# HC and LC changes against an alpha/beta hydrolase fold-5 domain protein

The target is the alpha/beta hydrolase fold-5 domain-containing protein from *Reticulibacter mediterranei*, and the binder is an antibody Fv. The site sets a mixed chemical problem. Greasy and aromatic helix side chains flank a strand whose backbone can pair with a binder loop, while nearby loops and helix ends add polar and charged groups. A binder has to bury the first kind of surface without leaving the second unsatisfied.

Everything below, structures and outcomes alike, is a model's prediction that nobody has checked by measurement, so whether any of these designs really binds is unknown.

HC is the heavy chain and LC the light chain, each numbered sequentially from its first residue. Residues without a chain label belong to the target. "The parent sequence" is always the best design so far.

Target sequence: MGGGMACEFVATHANVRGLLLYGTFPGCDLSRRKDLAVTLIYGTQDAVITPAMVTSARSKLPMQTRYVEISGGTHSFFGDYGPQDGDGQATISREEARLQILKASHVLFQQLEP

Starting design: VH: QVQLVQSGAEVKKPGSSVKVSCKASGGSLSFFTISWVRQAPGQGLEWMGWINAYDGLTNYAQKFQGRVIITADESSNTAYMELNSLKSEDTAVYYCAKGEFFSSNIVIFEEGPENYIWGQGTMVTVSS VL: DIVLTQTPLSLPVSLGDQASISCRSSQSLDSGFFGNSLHWYLQKPGQSPKLLIYKVSNRASGVPDRFSGSGSGTDFTLKISRVEAEDLGVYFCSQEALFLPYTFGAGTKLELK

In the starting design, CDR-H3 pairs backbone to backbone with the target strand at Arg17, Gly18, Leu20 and Tyr22. CDR-H1 sits over Met5 and Phe9, and the light chain covers the helix around Leu102 to Phe109.

## HC S30L / LC F99G/Y102R

HC Ser30, in CDR-H1, only grazes Met5. LC Phe99, in CDR-L3, lies against Tyr22, and its neighbor LC Tyr102 has no steady target contact. Where HC S30L / LC F99G/Y102R is made, this binder's predicted affinity slips, so the parent sequence stays. HC Leu30 now packs on Met5, but LC Gly99 touches nothing steadily, and neither does LC Arg102. The lost aromatic contact with Tyr22 may outweigh the gain at Met5, though the three changes can't be separated.

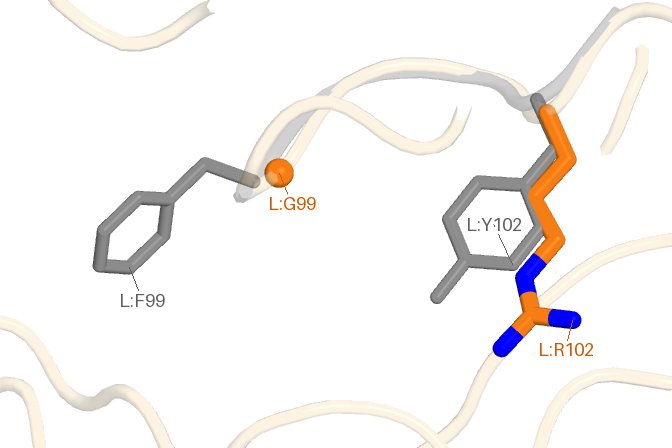
Close-up of LC F99G/Y102R, old side chains gray and new ones orange, with the old binder laid onto the new pose; target residues would be blue, but none is close enough to be drawn. Dashes in these pictures mark polar contacts in a single prediction; the text follows the consensus of the predictions, so the two can differ.

## HC F101L / LC N36S

HC Phe101, in CDR-H3, packs on Met5 and Phe9. LC Asn36, in CDR-L1, hydrogen-bonds to Glu113. The HC F101L / LC N36S variant shows much reduced predicted binding to the target, and the parent sequence is kept. The model no longer places this binder with confidence, so there are no new contacts to read. Leucine lacks the aromatic ring and serine is shorter than asparagine; either loss could contribute, and this design doesn't say which matters more.

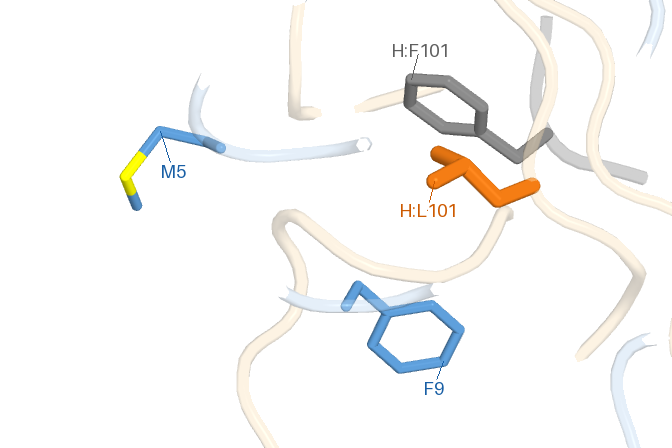
Close-up of HC F101L with the target's Met5 and Phe9.

## HC F31Y

HC Phe31, in CDR-H1, packs on Met5, Glu8, Phe9 and His13. The change adds one hydroxyl to the ring. As a result of HC F31Y, some predicted affinity toward the target is lost, and the parent sequence stays. HC Tyr31 keeps all four contacts and even gains a hydrogen bond to Glu8. Elsewhere, HC Ser104 stops packing on Tyr81. A likely reason is that the hydroxyl costs more to bury in this greasy patch than its new hydrogen bond returns.

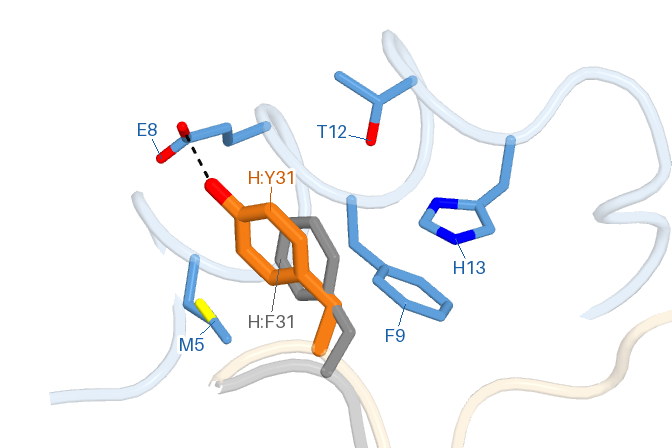
Close-up of HC F31Y with the target's Met5, Glu8, Phe9, Thr12 and His13.

## HC S104R / LC F33M

HC Ser104, in CDR-H3, hydrogen-bonds to Tyr81 and packs on it. LC Phe33, in CDR-L1, packs on Tyr22, Leu102 and Ser105. Computed against the parent sequence, HC S104R / LC F33M comes out positive for predicted binding and becomes the new parent. The contacts don't explain it: HC Arg104 only skims Tyr22, Phe78 and Tyr81, and LC Met33 only skims Tyr22 and Phe109. Both new side chains are long and flexible, but the pair can't be split here.

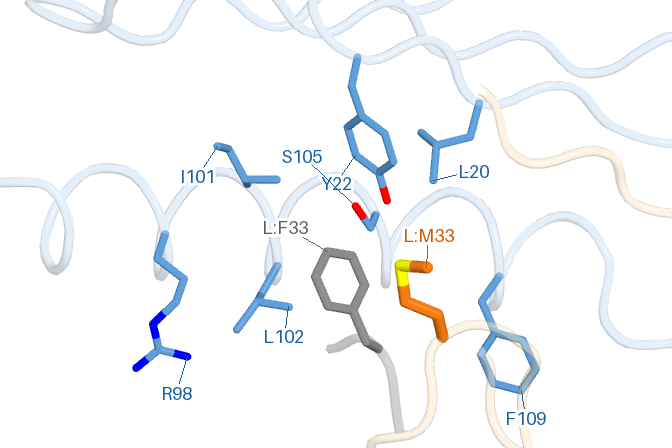
Close-up of LC F33M with the target's Leu20, Tyr22, Arg98, Ile101, Leu102, Ser105 and Phe109.

## LC G32F

LC Gly32, in CDR-L1, has no side chain and lightly brushes His106 and Phe109. The LC G32F variant's predicted affinity probably rises above that of the parent sequence, and the change is carried forward. LC Phe32 packs on Leu20, Ser105, His106 and Phe109, and its backbone hydrogen-bonds to His106. LC Asn36 also hydrogen-bonds to Glu113 in this model. The simplest inference is that an aromatic ring fills hydrophobic space that glycine leaves empty.

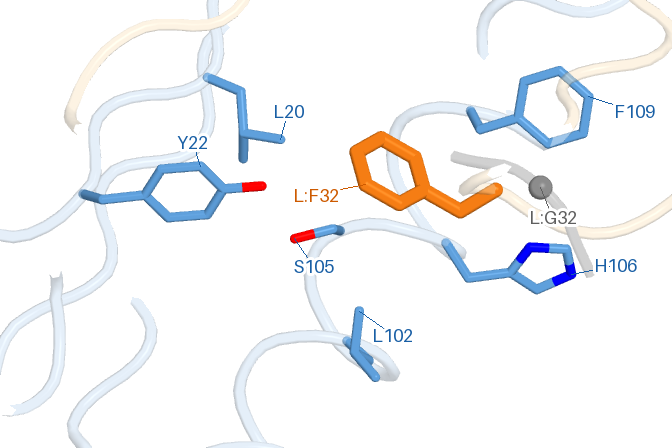
Close-up of LC G32F with the target's Leu20, Tyr22, Leu102, Ser105, His106 and Phe109.

## HC F31Y/R104Q

HC Phe31 again covers Met5, Glu8, Phe9 and His13, while HC Arg104 packs on Tyr81. Where HC F31Y/R104Q is made, this binder's predicted affinity drops steeply, so the parent sequence stays. HC Tyr31 now reaches only Met5 and Phe9, and the side chain of HC Gln104 hydrogen-bonds to the backbone of Asp80. HC Phe101 also leaves Met5 and Phe9. Glutamine is shorter than arginine and uncharged, which may hurt, but the two changes arrive together.

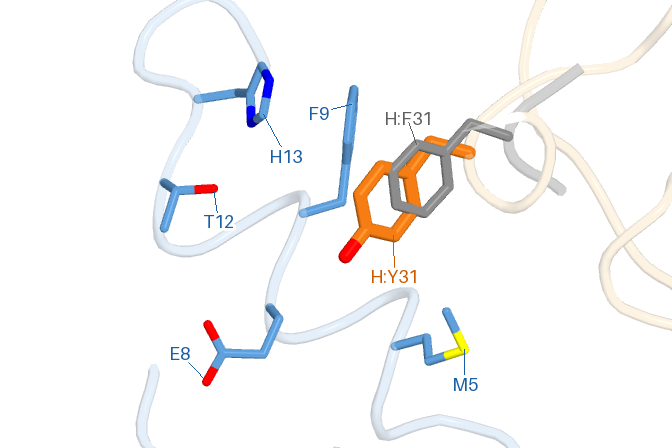
Close-up of HC F31Y with the target's Met5, Glu8, Phe9, Thr12 and His13.

## HC R104S/N115S / LC G35F

HC Arg104 packs on Tyr81, HC Asn115 (also CDR-H3) has no steady target contact, and LC Gly35, in CDR-L1, just grazes Phe109. The HC R104S/N115S / LC G35F variant shows reduced predicted binding to the target, and the parent sequence is retained. LC Phe35 does pack on His106 and Phe109, but HC Ser104 merely skims Tyr22 and Phe78, and HC Ser115 still touches nothing steadily. Losing arginine's reach is a plausible cost, unproven in this mixture.

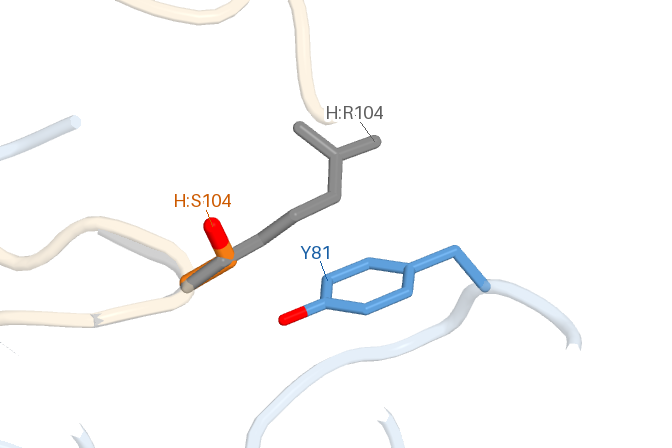
Close-up of HC R104S with the target's Tyr81.

## HC V107M

HC Val107 sits mid-CDR-H3, pairing its backbone with Leu20 and packing on Leu20 and Tyr22. As a result of HC V107M, predicted affinity toward the target is partly lost, and the parent sequence stays. HC Met107 keeps every one of those contacts. The shifts are elsewhere: LC Phe32 trades Leu20 for Lys103, and HC Ile106 trades Met5 for Leu21. Perhaps the longer side chain fits less well beside the strand, but its own contacts don't show that.

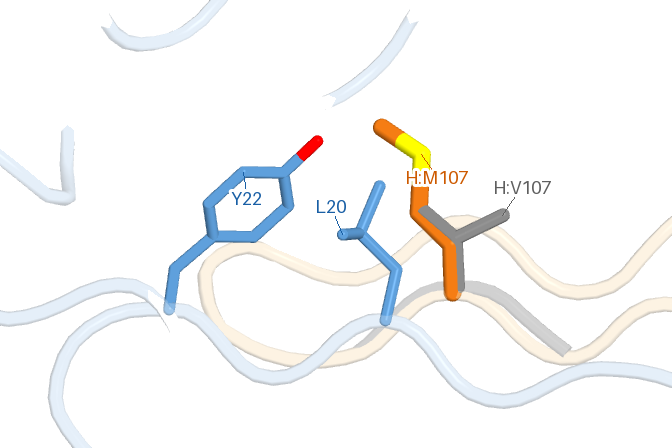
Close-up of HC V107M with the target's Leu20 and Tyr22.

## HC F109V / LC F32Q

HC Phe109, in CDR-H3, pairs its backbone with Arg17 and Gly18 and packs on Gly18, Leu20, Leu108 and Leu112. LC Phe32 packs on Leu20, Ser105, His106 and Phe109. Computed against the parent sequence, HC F109V / LC F32Q comes out negative for predicted binding and is not kept. HC Val109 holds the backbone pairing but loses Leu20 and Leu108 while touching Phe109; LC Gln32 barely reaches His106. Both changes remove aromatic surface from a hydrophobic area, the likely cost, in unknown shares.

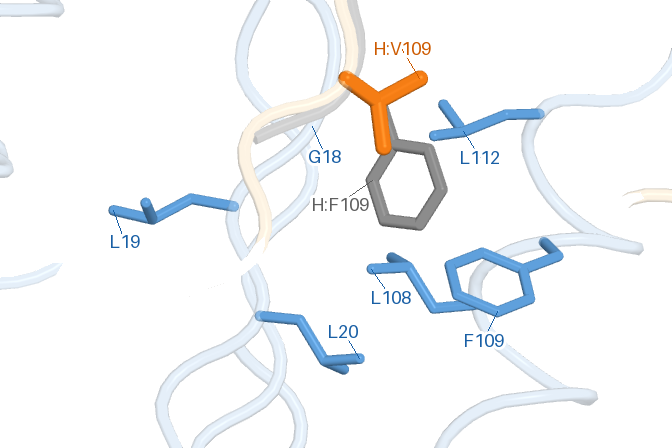
Close-up of HC F109V with the target's Gly18, Leu19, Leu20, Leu108, Phe109 and Leu112.

## HC R104S / LC M33F/G35F

HC Arg104 packs on Tyr81, LC Met33 on Leu102, and LC Gly35 brushes Phe109. The first two changes restore the starting residues. The HC R104S / LC M33F/G35F variant's predicted affinity probably sinks below that of the parent sequence, which stays. HC Ser104 regains a hydrogen bond to Tyr81, LC Phe33 still packs on Leu102, and LC Phe35 packs on His106, Phe109 and Glu113. These added contacts don't explain the decline, and no single change can be blamed.

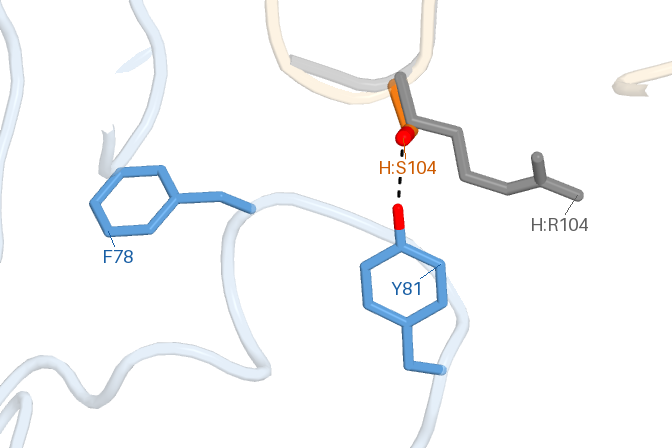
Close-up of HC R104S with the target's Phe78 and Tyr81.

## HC F31I/N52S/E100P

HC Phe31 covers Met5, Glu8, Phe9 and His13. HC Asn52, in CDR-H2, and HC Glu100, in CDR-H3, have no steady target contact. Where HC F31I/N52S/E100P is made, this binder's predicted affinity climbs, and the triple change becomes the new parent. HC Ile31 keeps Met5 and Phe9, the greasy part of the patch. HC Ser52 and HC Pro100 still touch nothing steadily. HC Phe101 lets go of Met5 and Phe9, so that loss isn't decisive by itself. Isoleucine stays nonpolar, which suits the patch, but the gain belongs to the trio.

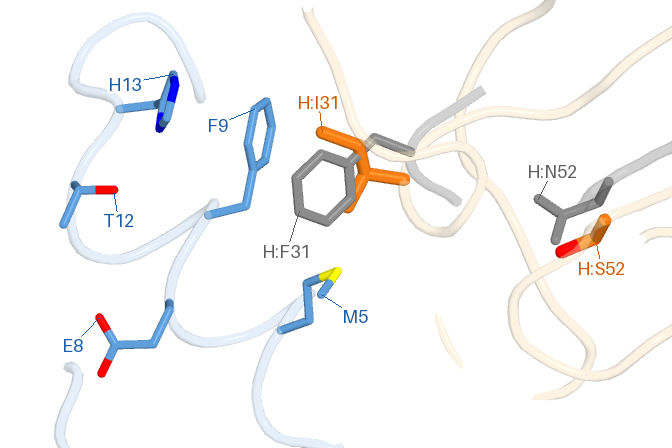
Close-up of HC F31I/N52S with the target's Met5, Glu8, Phe9, Thr12 and His13.

## LC F32G

LC Phe32 packs on Leu20, Ser105, His106 and Phe109, and this change takes it back to glycine. The LC F32G variant shows reduced predicted binding to the target, so the parent sequence stays. LC Gly32 only brushes His106 and Phe109, and HC Val107 loses Tyr22. With nothing else altered, the missing ring is the natural explanation, mirroring the earlier LC G32F result.

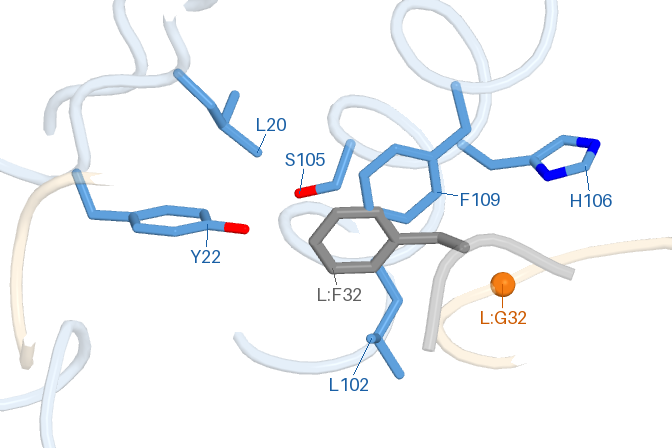
Close-up of LC F32G with the target's Leu20, Tyr22, Leu102, Ser105, His106 and Phe109.

## HC N105G

HC Asn105, in CDR-H3, pairs its backbone with Tyr22. Its side chain also hydrogen-bonds to the Tyr22 backbone and to Tyr81, and it packs on Thr24. As a result of HC N105G, much of the predicted affinity toward the target is lost, and the parent sequence is kept. HC Gly105 retains only the backbone pairing. The probable reason is the loss of the polar side chain and its hydrogen bonds.

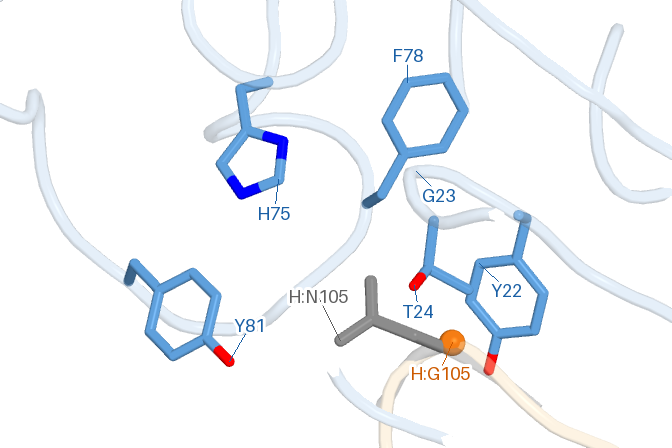
Close-up of HC N105G with the target's Tyr22, Gly23, Thr24, His75, Phe78 and Tyr81.

## HC V107F/I108H

HC Val107 pairs with Leu20 and packs on Leu20 and Tyr22; next to it, HC Ile108 packs on Val10 and Val16. Computed against the parent sequence, HC V107F/I108H comes out strongly negative for predicted binding and is dropped. The binder has no reliable placement in this model, so new contacts can't be described. A bulky ring at 107 and a polar histidine facing two valines both look unfavorable, but their effects are not separated.

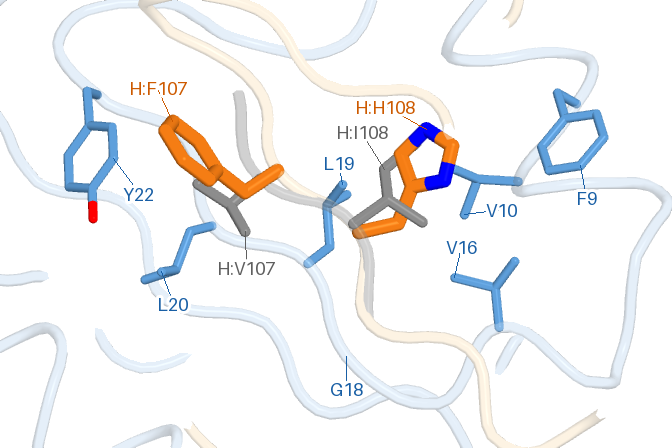
Close-up of HC V107F/I108H with the target's Phe9, Val10, Val16, Gly18, Leu19, Leu20 and Tyr22.

## HC R104H

HC Arg104 packs on Gly79 and Tyr81. The HC R104H variant's predicted affinity probably sinks below that of the parent sequence, which stays in place. HC His104 only skims Tyr22 and Phe78, and the HC Asn105 side chain loses its hydrogen bond to the Tyr22 backbone. Histidine is shorter than arginine and usually uncharged, so lost reach or charge is a fair inference.

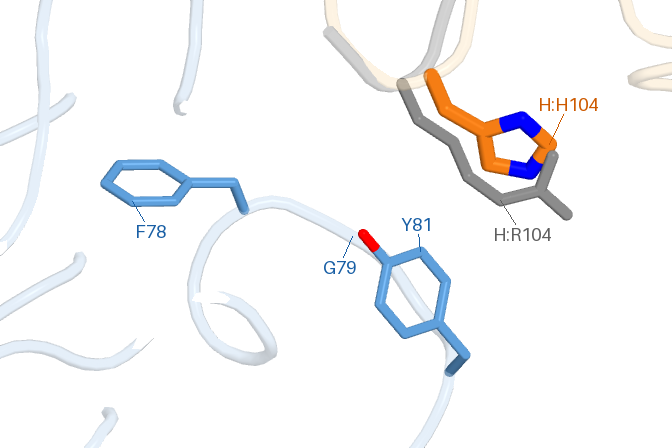
Close-up of HC R104H with the target's Phe78, Gly79 and Tyr81.

## The overall best design

The best design combines HC F31I/N52S/E100P/S104R with LC G32F/F33M. Its predicted affinity is far above that of the starting design.

Final design: VH: QVQLVQSGAEVKKPGSSVKVSCKASGGSLSIFTISWVRQAPGQGLEWMGWISAYDGLTNYAQKFQGRVIITADESSNTAYMELNSLKSEDTAVYYCAKGPFFSRNIVIFEEGPENYIWGQGTMVTVSS VL: DIVLTQTPLSLPVSLGDQASISCRSSQSLDSFMFGNSLHWYLQKPGQSPKLLIYKVSNRASGVPDRFSGSGSGTDFTLKISRVEAEDLGVYFCSQEALFLPYTFGAGTKLELK

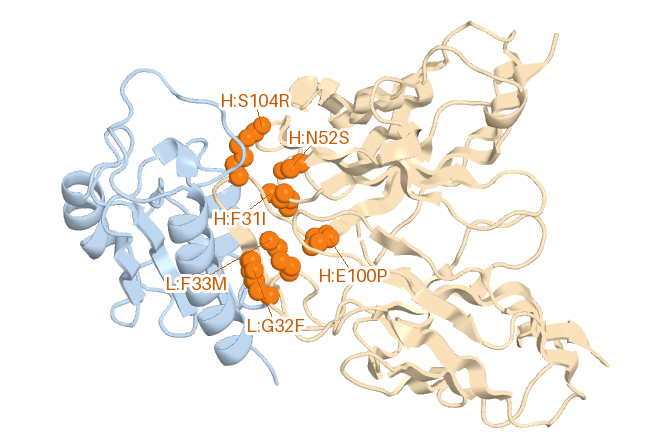
The whole final complex, target pale blue and binder pale orange, with the side chains that differ from the start as orange spheres.

## What this target wants from a binder

The predictions favor a CDR-H3 that pairs with the strand from Arg17 to Tyr22 and carries a suitable side chain at each step. HC 105 wants asparagine, whose side chain adds hydrogen bonds; glycine alone there costs a lot. HC 107 favors compact valine: methionine is worse, and phenylalanine fails alongside I108H. HC 104 favors arginine near Gly79 and Tyr81. Histidine alone is worse, and serine and glutamine appear only in losing combinations.

On the light chain, LC 32 wants an aromatic ring against Leu20, His106 and Phe109, the best-isolated lesson here, since adding it helps and removing it hurts. HC 31 should stay nonpolar over Met5 and Phe9: tyrosine is worse even alone, while isoleucine is carried by a winning trio. Keeping the aromatics at HC 101, HC 109 and LC 99 is prudent, though each was changed only in company.

Avoid trimming side chains that fill the greasy surface, and avoid burying new polar groups there. Don't count contacts as proof, either: LC Phe35 gains several in two designs that still decline. One loose end remains, as LC Asp30 sits near Glu113, a like charge that a future change might relieve.